# A nanobody on a MarR-type domain: a leucine ridge, a tryptophan and scattered charges

## The target surface

The target is an HTH marR-type domain-containing protein from bacteria. Proteins of the MarR family are typically transcription regulators that bind DNA through a winged helix-turn-helix fold.

Target sequence: MESLHYLLMKAHTMLNRQIITRAQEVGLSPGQPKVLEYLLLHGENNQKAIADFCEIEPATVGNILLRMEQAGLITRSNREGNRRSLYVTLTPLGWEAALGIERIFQAQEQLASADMTGEEVEQLRVLLDKFCRSALREAGDQV

The binder is a nanobody, a single antibody domain that usually makes contact through three loops, CDR1 to CDR3. Its residues are numbered sequentially along the chain shown, not by an antibody scheme.

Starting binder sequence: DVQLVESGGGLVQPGGSLRLSCAASESLESLGNMAWYRQGPGEQRELVAVISVSGQAHYADSVKGRFTISRDNAKNMVYLLMSNLRPEDTAVYYCNRIRKGPWGQGTQVTVSS

Structure prediction before any mutation:
């Protein structure tokens, strides 16, 4: 059995590759699915919050958001009282794309876990969450 | 964790109406977008409606024009007003954030004559 580090890298790479492939079939480019997921889950927010959630560099997120705005998936505006950040909101077309990508995520997760029981999938979720919390604690402050 | 308690389900005849309620243990503003899901017998849980923090709503095609989602941030409540109900709307209805656990017990809606 390979190391935990290798298995995590491989699992992410394989799942993400499939998601990107299916997203391209519906006109989405890399990076856009995660931004759509964020906005679907959390609602409008500034660019920094989106970058943090997506684990993407702020400059890279800026380019992704520009392309999404040009494609009519989002709008960006200043919020009253916050002049340093643009807030990102889904358009009606963006809502359709976000719900579509959520279905793709669900389908790809089901395919990847096809050899697992529902209990095993739930245990994996719990253990990965615990792993992430421990990793955050070792890397710094858990505010 | 966030606790979400659904209520308002029941038995109703086709064409009838029900109003589902969801009480959240935390501020709805901090929870973000809220949604109603449903799960029929032997089926996967499916998204029915979502409402943004700002009050924008989006619906599954199967319920557009018949269901209305709303939120009352002051009361930490999310609602689903269901009208012109059909037998295929029979399901356990859950409210939650998108694709996040834990799930509440749900509320059963049964549409039959």
């Amino acid at each position: 059995m390979e190391s935990l580090h290798y298995l995590l890298m491989k699992a992410h790479t394989m799942l993400n590759r499939q998601i990107i492939t299916r997203a391209q079939e519906v006109g989405l480019s890399p990076g856009q699915p995660k931004v759509l997921e964020y906005l679907l889950l959390h609602g409008e927010n500034n660019q920094k919050a989106i970058a943090d959630f997506c684990e993407i560099e702020p400059a890279t997120v800026g380019n992704i958001l520009l392309r999404m705005e040009q494609a009519g998936l989002i709008t960006r505006s200043n919020r009253e009282g916050n002049r340093r950040s643009l807030y990102v909101t889904l358009t009606p077309l963006g809502w359709e794309a976000a719900l579509g990508i959520e279905r793709i995520f669900q389908a790809q997760e089901q395919l990847a876990s096809a050899d697992m029981t529902g209990e095993e999938v739930e245990q994996l979720r719990v253990l990965l969450d615990k792993f992430c919390r421990s990793a955050l604690r070792e890397a710094g402050d858990q505010v | 964790d966030v606790q979400l308690v659904e209520s308002g389900g029941g038995l109703v005849q086709p064409g009838g109406s029900l109003r589902l309620s969801c009480a959240a243990s935390e501020s709805l503003e901090s929870l973000g977008n809220m949604a109603w899901y449903r799960q029929g017998p032997g089926e996967q849980r499916e998204l029915v409606a979502v409402i943004s923090v700002s009050g924008q709503a989006h619906y599954a095609d199967s319920v557009k024009g018949r269901f209305t989602i709303s939120r009352d941030n002051a009361k930490n409540m999310v609602y689903l007003l269901m009208s012109n109900l059909r037998p295929e709307d029979t399901a356990v209805y859950y409210c939650n954030r998108i694709r996040k656990g834990p799930w509440g017990q749900g509320t059963q809606v049964t549409v039959s004559s």

The site is mostly helical. Target residues Leu39, Leu40 and Leu41 lead into His42 and the loop residue Gly43, while a second helix presents Trp95, Leu99, Glu102 and Gln106. Glu37 and Arg125 add charge nearby. The surface therefore mixes greasy patches with acidic, basic and polar groups.

Both the structures and the outcomes described here are computed, not measured: a model judges each predicted interface, and whether any of these designs really binds is unknown. Each variant is compared with the baseline, the best design so far.

## Asn33 and Arg99 beside the leucines and Glu102

The first variant combines three mutations, N33W in CDR1 with R99N and K100N in CDR3. In the baseline, the side chain of binder Asn33 hydrogen-bonds to the backbone of target Leu39 and Leu40. Binder Arg99 lies against target Glu102 and forms a salt bridge with it, while Lys100 has no lasting contact. The variant is a poorer predicted binder, and the baseline stands. Its modelled pose is too uncertain to assign new contacts. Asparagine at 99 cannot supply arginine's positive charge, which may contribute, but the three effects cannot be separated.

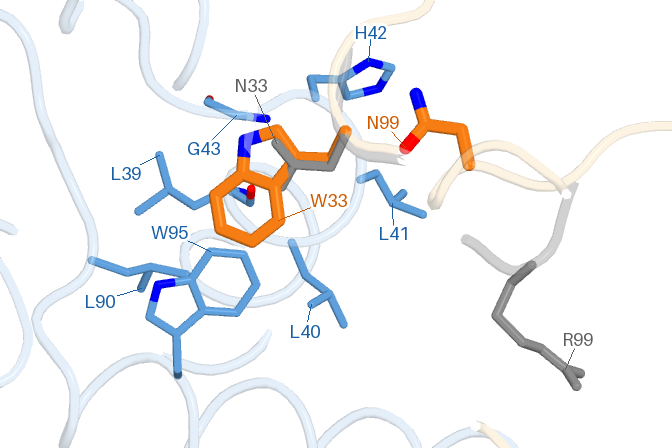
N33W and R99N laid onto the baseline's pose, with old side chains in gray, new ones in orange and target residues including Leu39, Leu40 and Trp95 in blue. Throughout, dashed lines are the polar contacts of just the one model drawn; the discussion ignores those that don't recur across predictions.

The next variant carries a single mutation, R99Y. It replaces the same arginine, whose charge and bulk both engage target Glu102. Predicted affinity decreases, so Arg99 remains in the baseline. Again the model gives no dependable placement for the new side chain. Tyrosine is large but uncharged, so losing the attraction to Glu102 is a plausible part of the cost, though the contacts cannot confirm it.

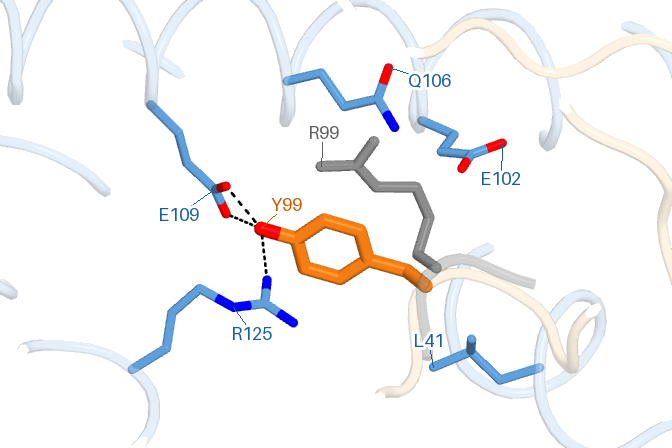
R99Y in close-up, with target residues including Leu41, Glu102 and Arg125.

## Around Trp95 and Arg125

Three mutations come together in the next variant: G32T in CDR1, with S52D and Q56W in CDR2. Binder Gly32 has no steady partner, Ser52 rests against target Trp95, and Gln56 only grazes Thr89, Leu90 and Trp95. Computed binding is about level with the baseline, which is kept. Thr32 now meets target His42, and Trp56 lies against Pro92 and Trp95, but Asp52 loses its contact with Trp95. Binder Arg99 also gains contact with Leu41. Gains and losses may offset one another, but the combination hides what each mutation does.

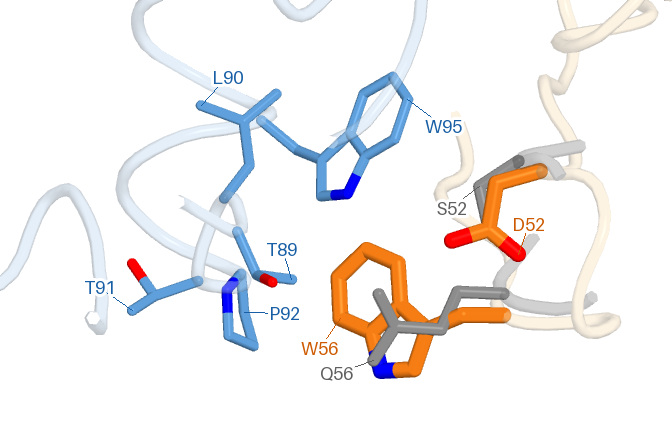
Q56W and S52D in close-up, with target residues including Leu90, Pro92 and Trp95.

In CDR3, the mutation G101Y replaces a glycine that makes no lasting contact with the target. This variant is a better predicted binder and becomes the new baseline. Tyr101 now lies against target Arg125, while the salt bridge between binder Lys64 and target Glu96 disappears. A likely reason for the gain is that tyrosine offers a broad aromatic surface where glycine has no side chain at all.

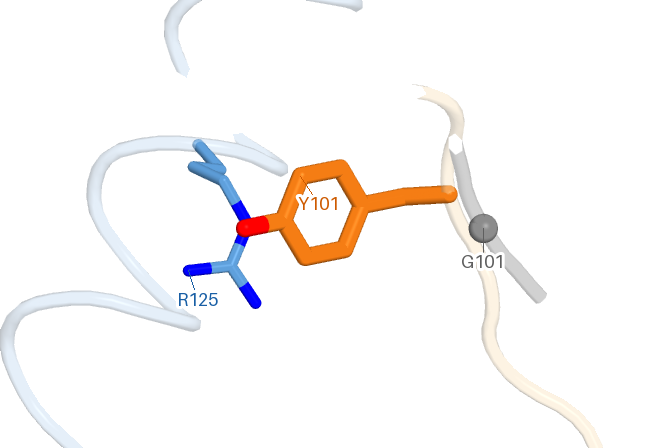
G101Y in close-up, with target residue Arg125.

The mutation H58Y returns to CDR2, where binder His58 touches target Trp95, Glu96 and Leu99. Predicted affinity holds steady, and His58 stays in the baseline. Tyr58 keeps the contacts with Trp95 and Leu99 but not the one with Glu96. Both side chains are aromatic, which may be why the exchange matters so little.

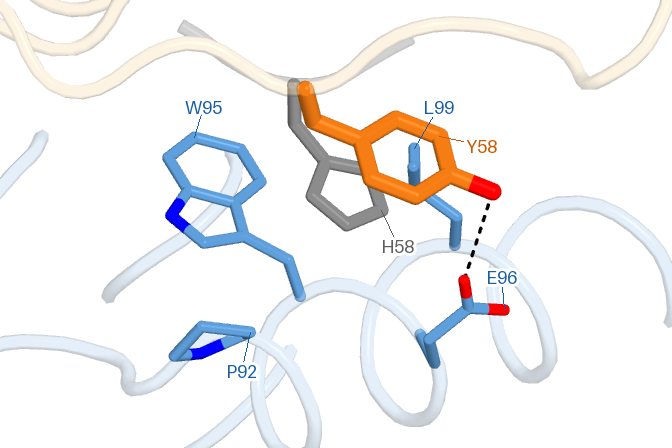
H58Y in close-up, with target residues Pro92, Trp95, Glu96 and Leu99.

Y101F then removes only the hydroxyl group from binder Tyr101, the residue lying against target Arg125. The outcome is no clear change in computed binding, and the tyrosine is retained. Phe101 still lies against Arg125, which suggests that the aromatic ring matters more here than the hydroxyl.

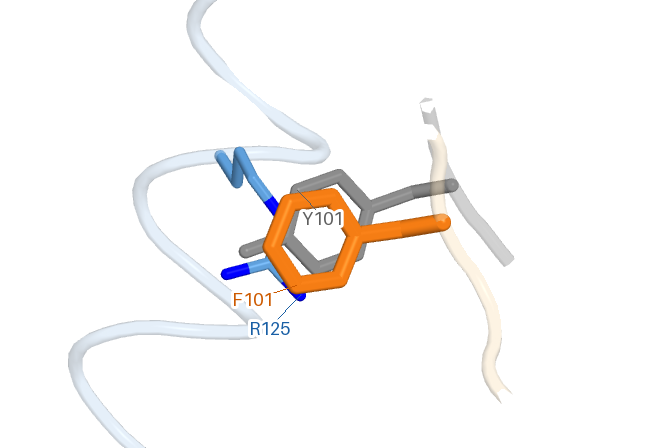
Y101F in close-up, with target residue Arg125.

## His42 and the acidic residues Glu37 and Glu102

Binder Val53, in CDR2, makes only marginal contact with target His42. The mutation V53L lengthens this greasy side chain. The variant performs about as well as the baseline in prediction and is not carried forward. Leu53 has no steady contact with the target, so the extra size appears to find nothing useful to cover.

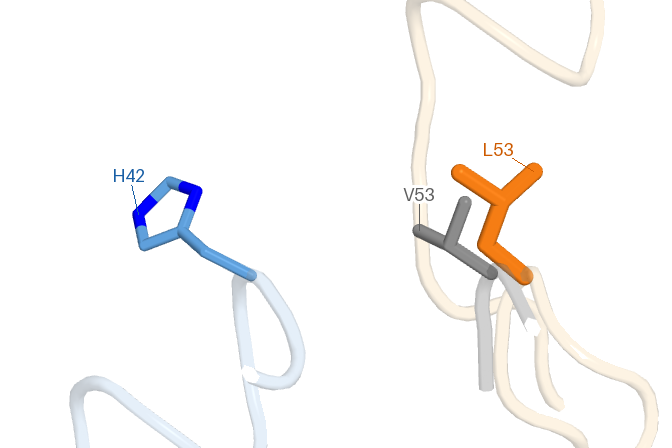
V53L in close-up, with target residue His42.

R99Y is now made again, this time with Tyr101 in place. In this baseline, binder Arg99 touches target Glu37, Leu41, Glu102 and Phe105 and forms salt bridges with both glutamates. Here predicted affinity is essentially unchanged, unlike the decrease seen before Tyr101 was present, and Arg99 is kept. Tyr99 still touches Glu37, Glu102 and Phe105 but makes no salt bridge, and neighboring Ile98 loses Leu41. The tyrosine's bulk may compensate for the missing charge in this setting; why the setting matters is not settled by the contacts.

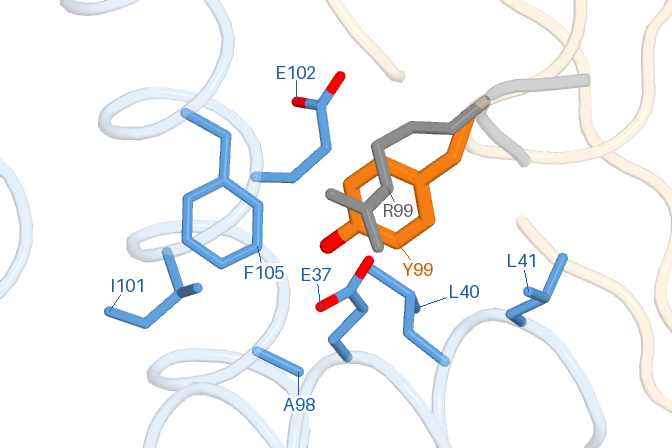
R99Y in close-up on the later baseline, with target residues including Glu37, Leu41, Glu102 and Phe105.

E29A removes an acidic side chain from CDR1. Binder Glu29 has no steady contact with the target. Computed binding stays level, leaving the baseline as it was. Ala29 makes no steady contact either, consistent with a position outside the working interface.

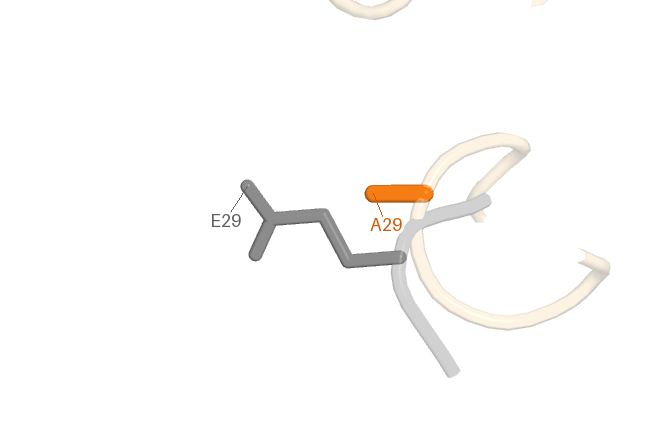
E29A in close-up, with no target residue near enough to be drawn.

The next variant joins V53A in CDR2 to R97W and I98Q in CDR3. Binder Val53 grazes target His42, Arg97 has no lasting contact, and Ile98 lies against Leu40, Leu41 and Glu102. Predicted affinity increases, and all three mutations enter the new baseline.

Gln98 now contacts target His42 and hydrogen-bonds to it, while Ala53 and Trp97 have no steady contacts. The whole pose also shifts: binder Leu47 gains Glu102, Val50 gains Leu40, and His58 gains a hydrogen bond to Trp95. Glutamine's polarity suits a histidine partner better than isoleucine's does, but the gain belongs to the combination and cannot be credited to I98Q alone.

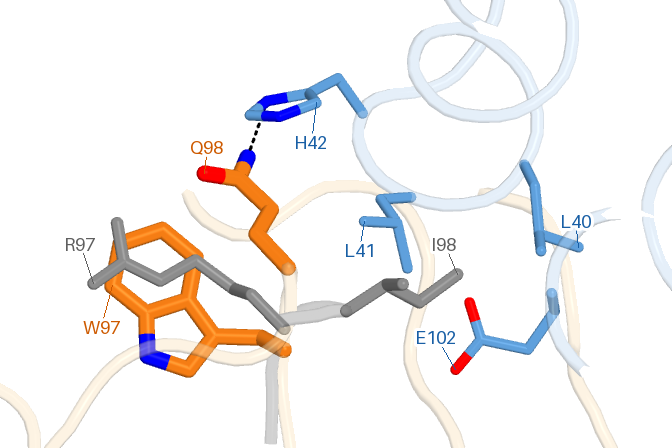
I98Q and R97W in close-up, with target residues Leu40, Leu41, His42 and Glu102.

## Leu99, Arg125 and His42

Y59F removes a hydroxyl from binder Tyr59, a CDR2 residue that just reaches target Leu99. The variant is neither a better nor a poorer predicted binder, so Tyr59 remains. Phe59 makes the same slight contact, suggesting that the hydroxyl contributes little.

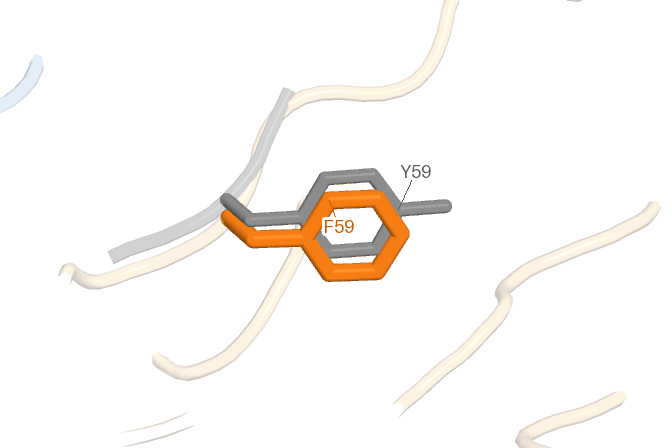
Y59F in close-up, with no target residue near enough to be drawn.

At position 101, the mutation Y101G takes away the aromatic side chain that meets target Arg125. Computed binding goes down, and the baseline keeps its tyrosine. Gly101 has no steady contact with the target. Losing the aromatic surface is the likely cause, in line with the gain when glycine was first replaced by tyrosine.

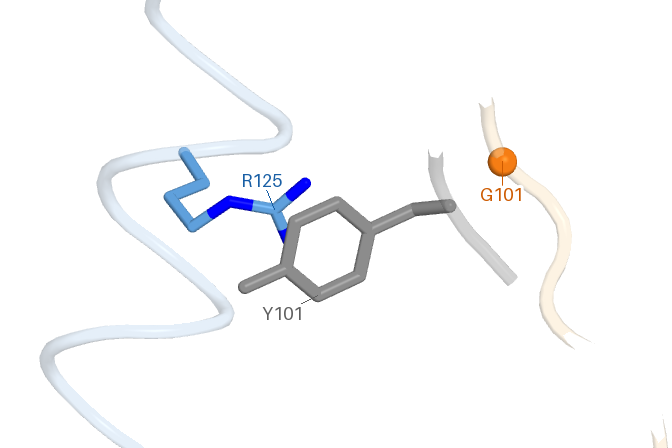
Y101G in close-up, with target residue Arg125.

Q98P changes the CDR3 residue that contacts and hydrogen-bonds to target His42. The variant is a far poorer predicted binder, and Gln98 stays. No trustworthy pose emerges for Pro98. Proline lacks glutamine's polar side-chain group, so the loss of the hydrogen bond to His42 probably contributes.

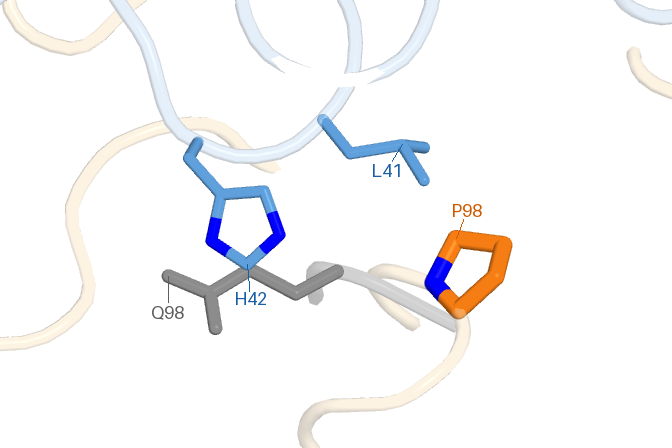
Q98P laid onto the baseline's pose, with target residues Leu41 and His42.

Another variant combines V50T in CDR2 with R99Y and Y101F in CDR3. Binder Val50 lies against target Leu40 and Trp95. Arg99 touches Leu41 and Glu102 and bridges to Glu37 and Glu102, while Tyr101 meets Arg125. Predicted affinity decreases sharply, and none of the three mutations is adopted. The new side chains cannot be placed reliably. R99Y and Y101F each made little difference alone on an earlier baseline, so the more polar Thr50 may be a poor match for Leu40 and Trp95. That remains a suspicion, since V50T is never isolated and the pose has since changed.

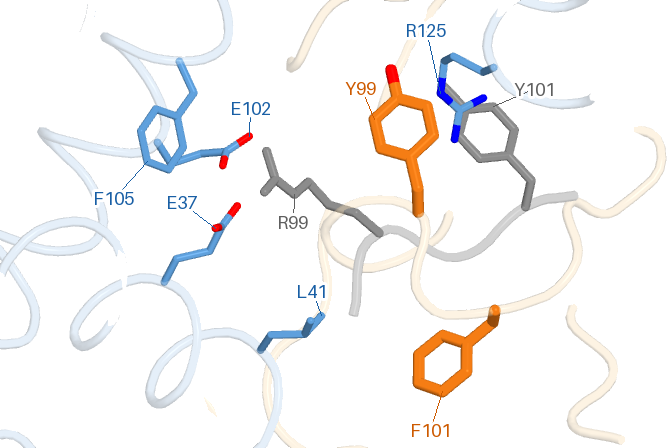
R99Y and Y101F in close-up, with target residues including Glu37, Glu102 and Arg125.

## The CDR2 loop

S52G trims a small polar side chain in CDR2. In the current pose, binder Ser52 has no steady contact with the target. Computed binding is much the same, and the serine is retained. Gly52 makes no steady contact either, so there is little at the interface for this mutation to alter.

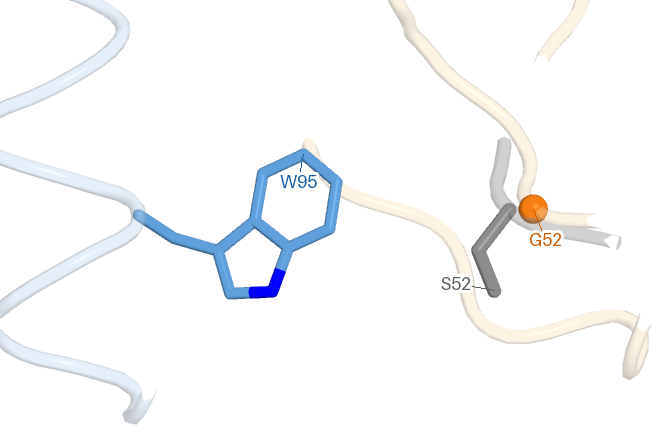
S52G in close-up, with target residue Trp95.

A57G, also in CDR2, removes a methyl group from binder Ala57, which has no steady target contact. This variant is a better predicted binder and replaces the baseline. Gly57 likewise touches nothing steadily, so the contacts do not explain the gain.

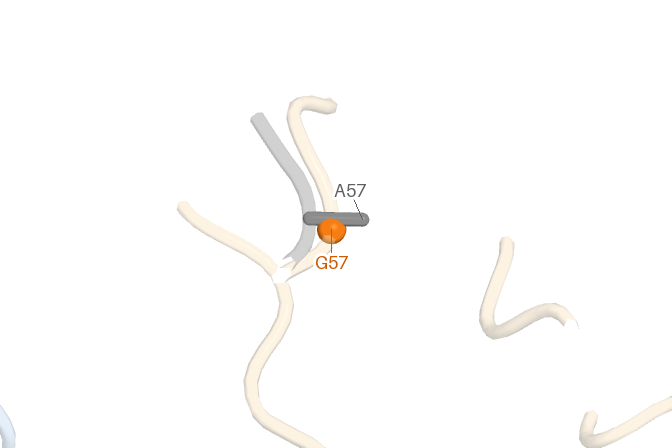
A57G in close-up, with no target residue near enough to be drawn.

## The complete interface

The A57G variant is the best design overall and a far better predicted binder than the starting nanobody. It carries G101Y, V53A, R97W, I98Q and A57G.

Final binder sequence: DVQLVESGGGLVQPGGSLRLSCAASESLESLGNMAWYRQGPGEQRELVAVISASGQGHYADSVKGRFTISRDNAKNMVYLLMSNLRPEDTAVYYCNWQRKYPWGQGTQVTVSS

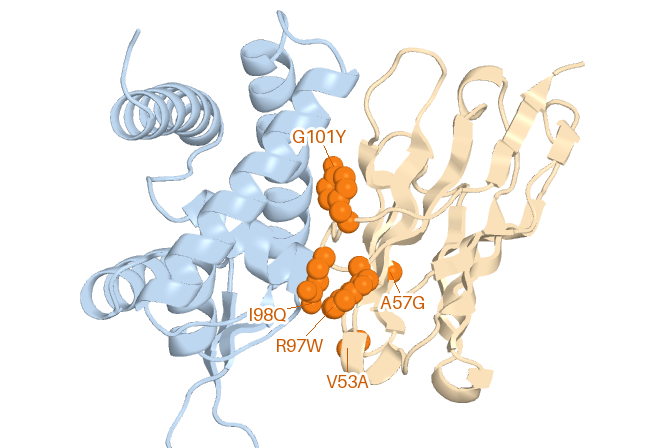
The whole final complex, with the target in pale blue, the binder in pale orange and the side chains that differ from the start as orange spheres.

Its modelled interface is confident. The side chain of binder Asn33 still hydrogen-bonds to the backbone of target Leu39 and Leu40. Framework residues contribute too: Leu47 touches Leu40, Leu99 and Glu102, Gln44 meets Gln106 and Gln110, and the backbone of Arg45 hydrogen-bonds to Gln106.

## What this target wants from a binder

The predictions favor an aromatic side chain at binder position 101, facing target Arg125. This is the clearest lesson: tyrosine improves on glycine, returning to glycine costs predicted affinity, and phenylalanine does about as well when tested alone.

Position 98 favors glutamine, which can hydrogen-bond to target His42. Proline is best avoided there. The advantage over isoleucine is less certain because I98Q arrives with two other mutations.

At position 99, arginine suits the acidic pair Glu37 and Glu102. Tyrosine is poorer in the starting design but about equal once Tyr101 is present, so a positive charge is a sound choice rather than a strict requirement.

Around target Trp95, position 58 accepts either histidine or tyrosine, both aromatic. Val50 offers a compact, greasy contact with Leu40 and Trp95, and Asn33 offers a polar one to the leucine backbone. Keeping both is prudent, though their replacements were tested only in groups that fared worse.

Elsewhere, added size or polarity brings no assured benefit. Leucine at 53 gains nothing, and glycine at 52 changes little. Glycine at 57 is favored for reasons the contacts do not reveal, a reminder that a residue can matter to a prediction without touching the target.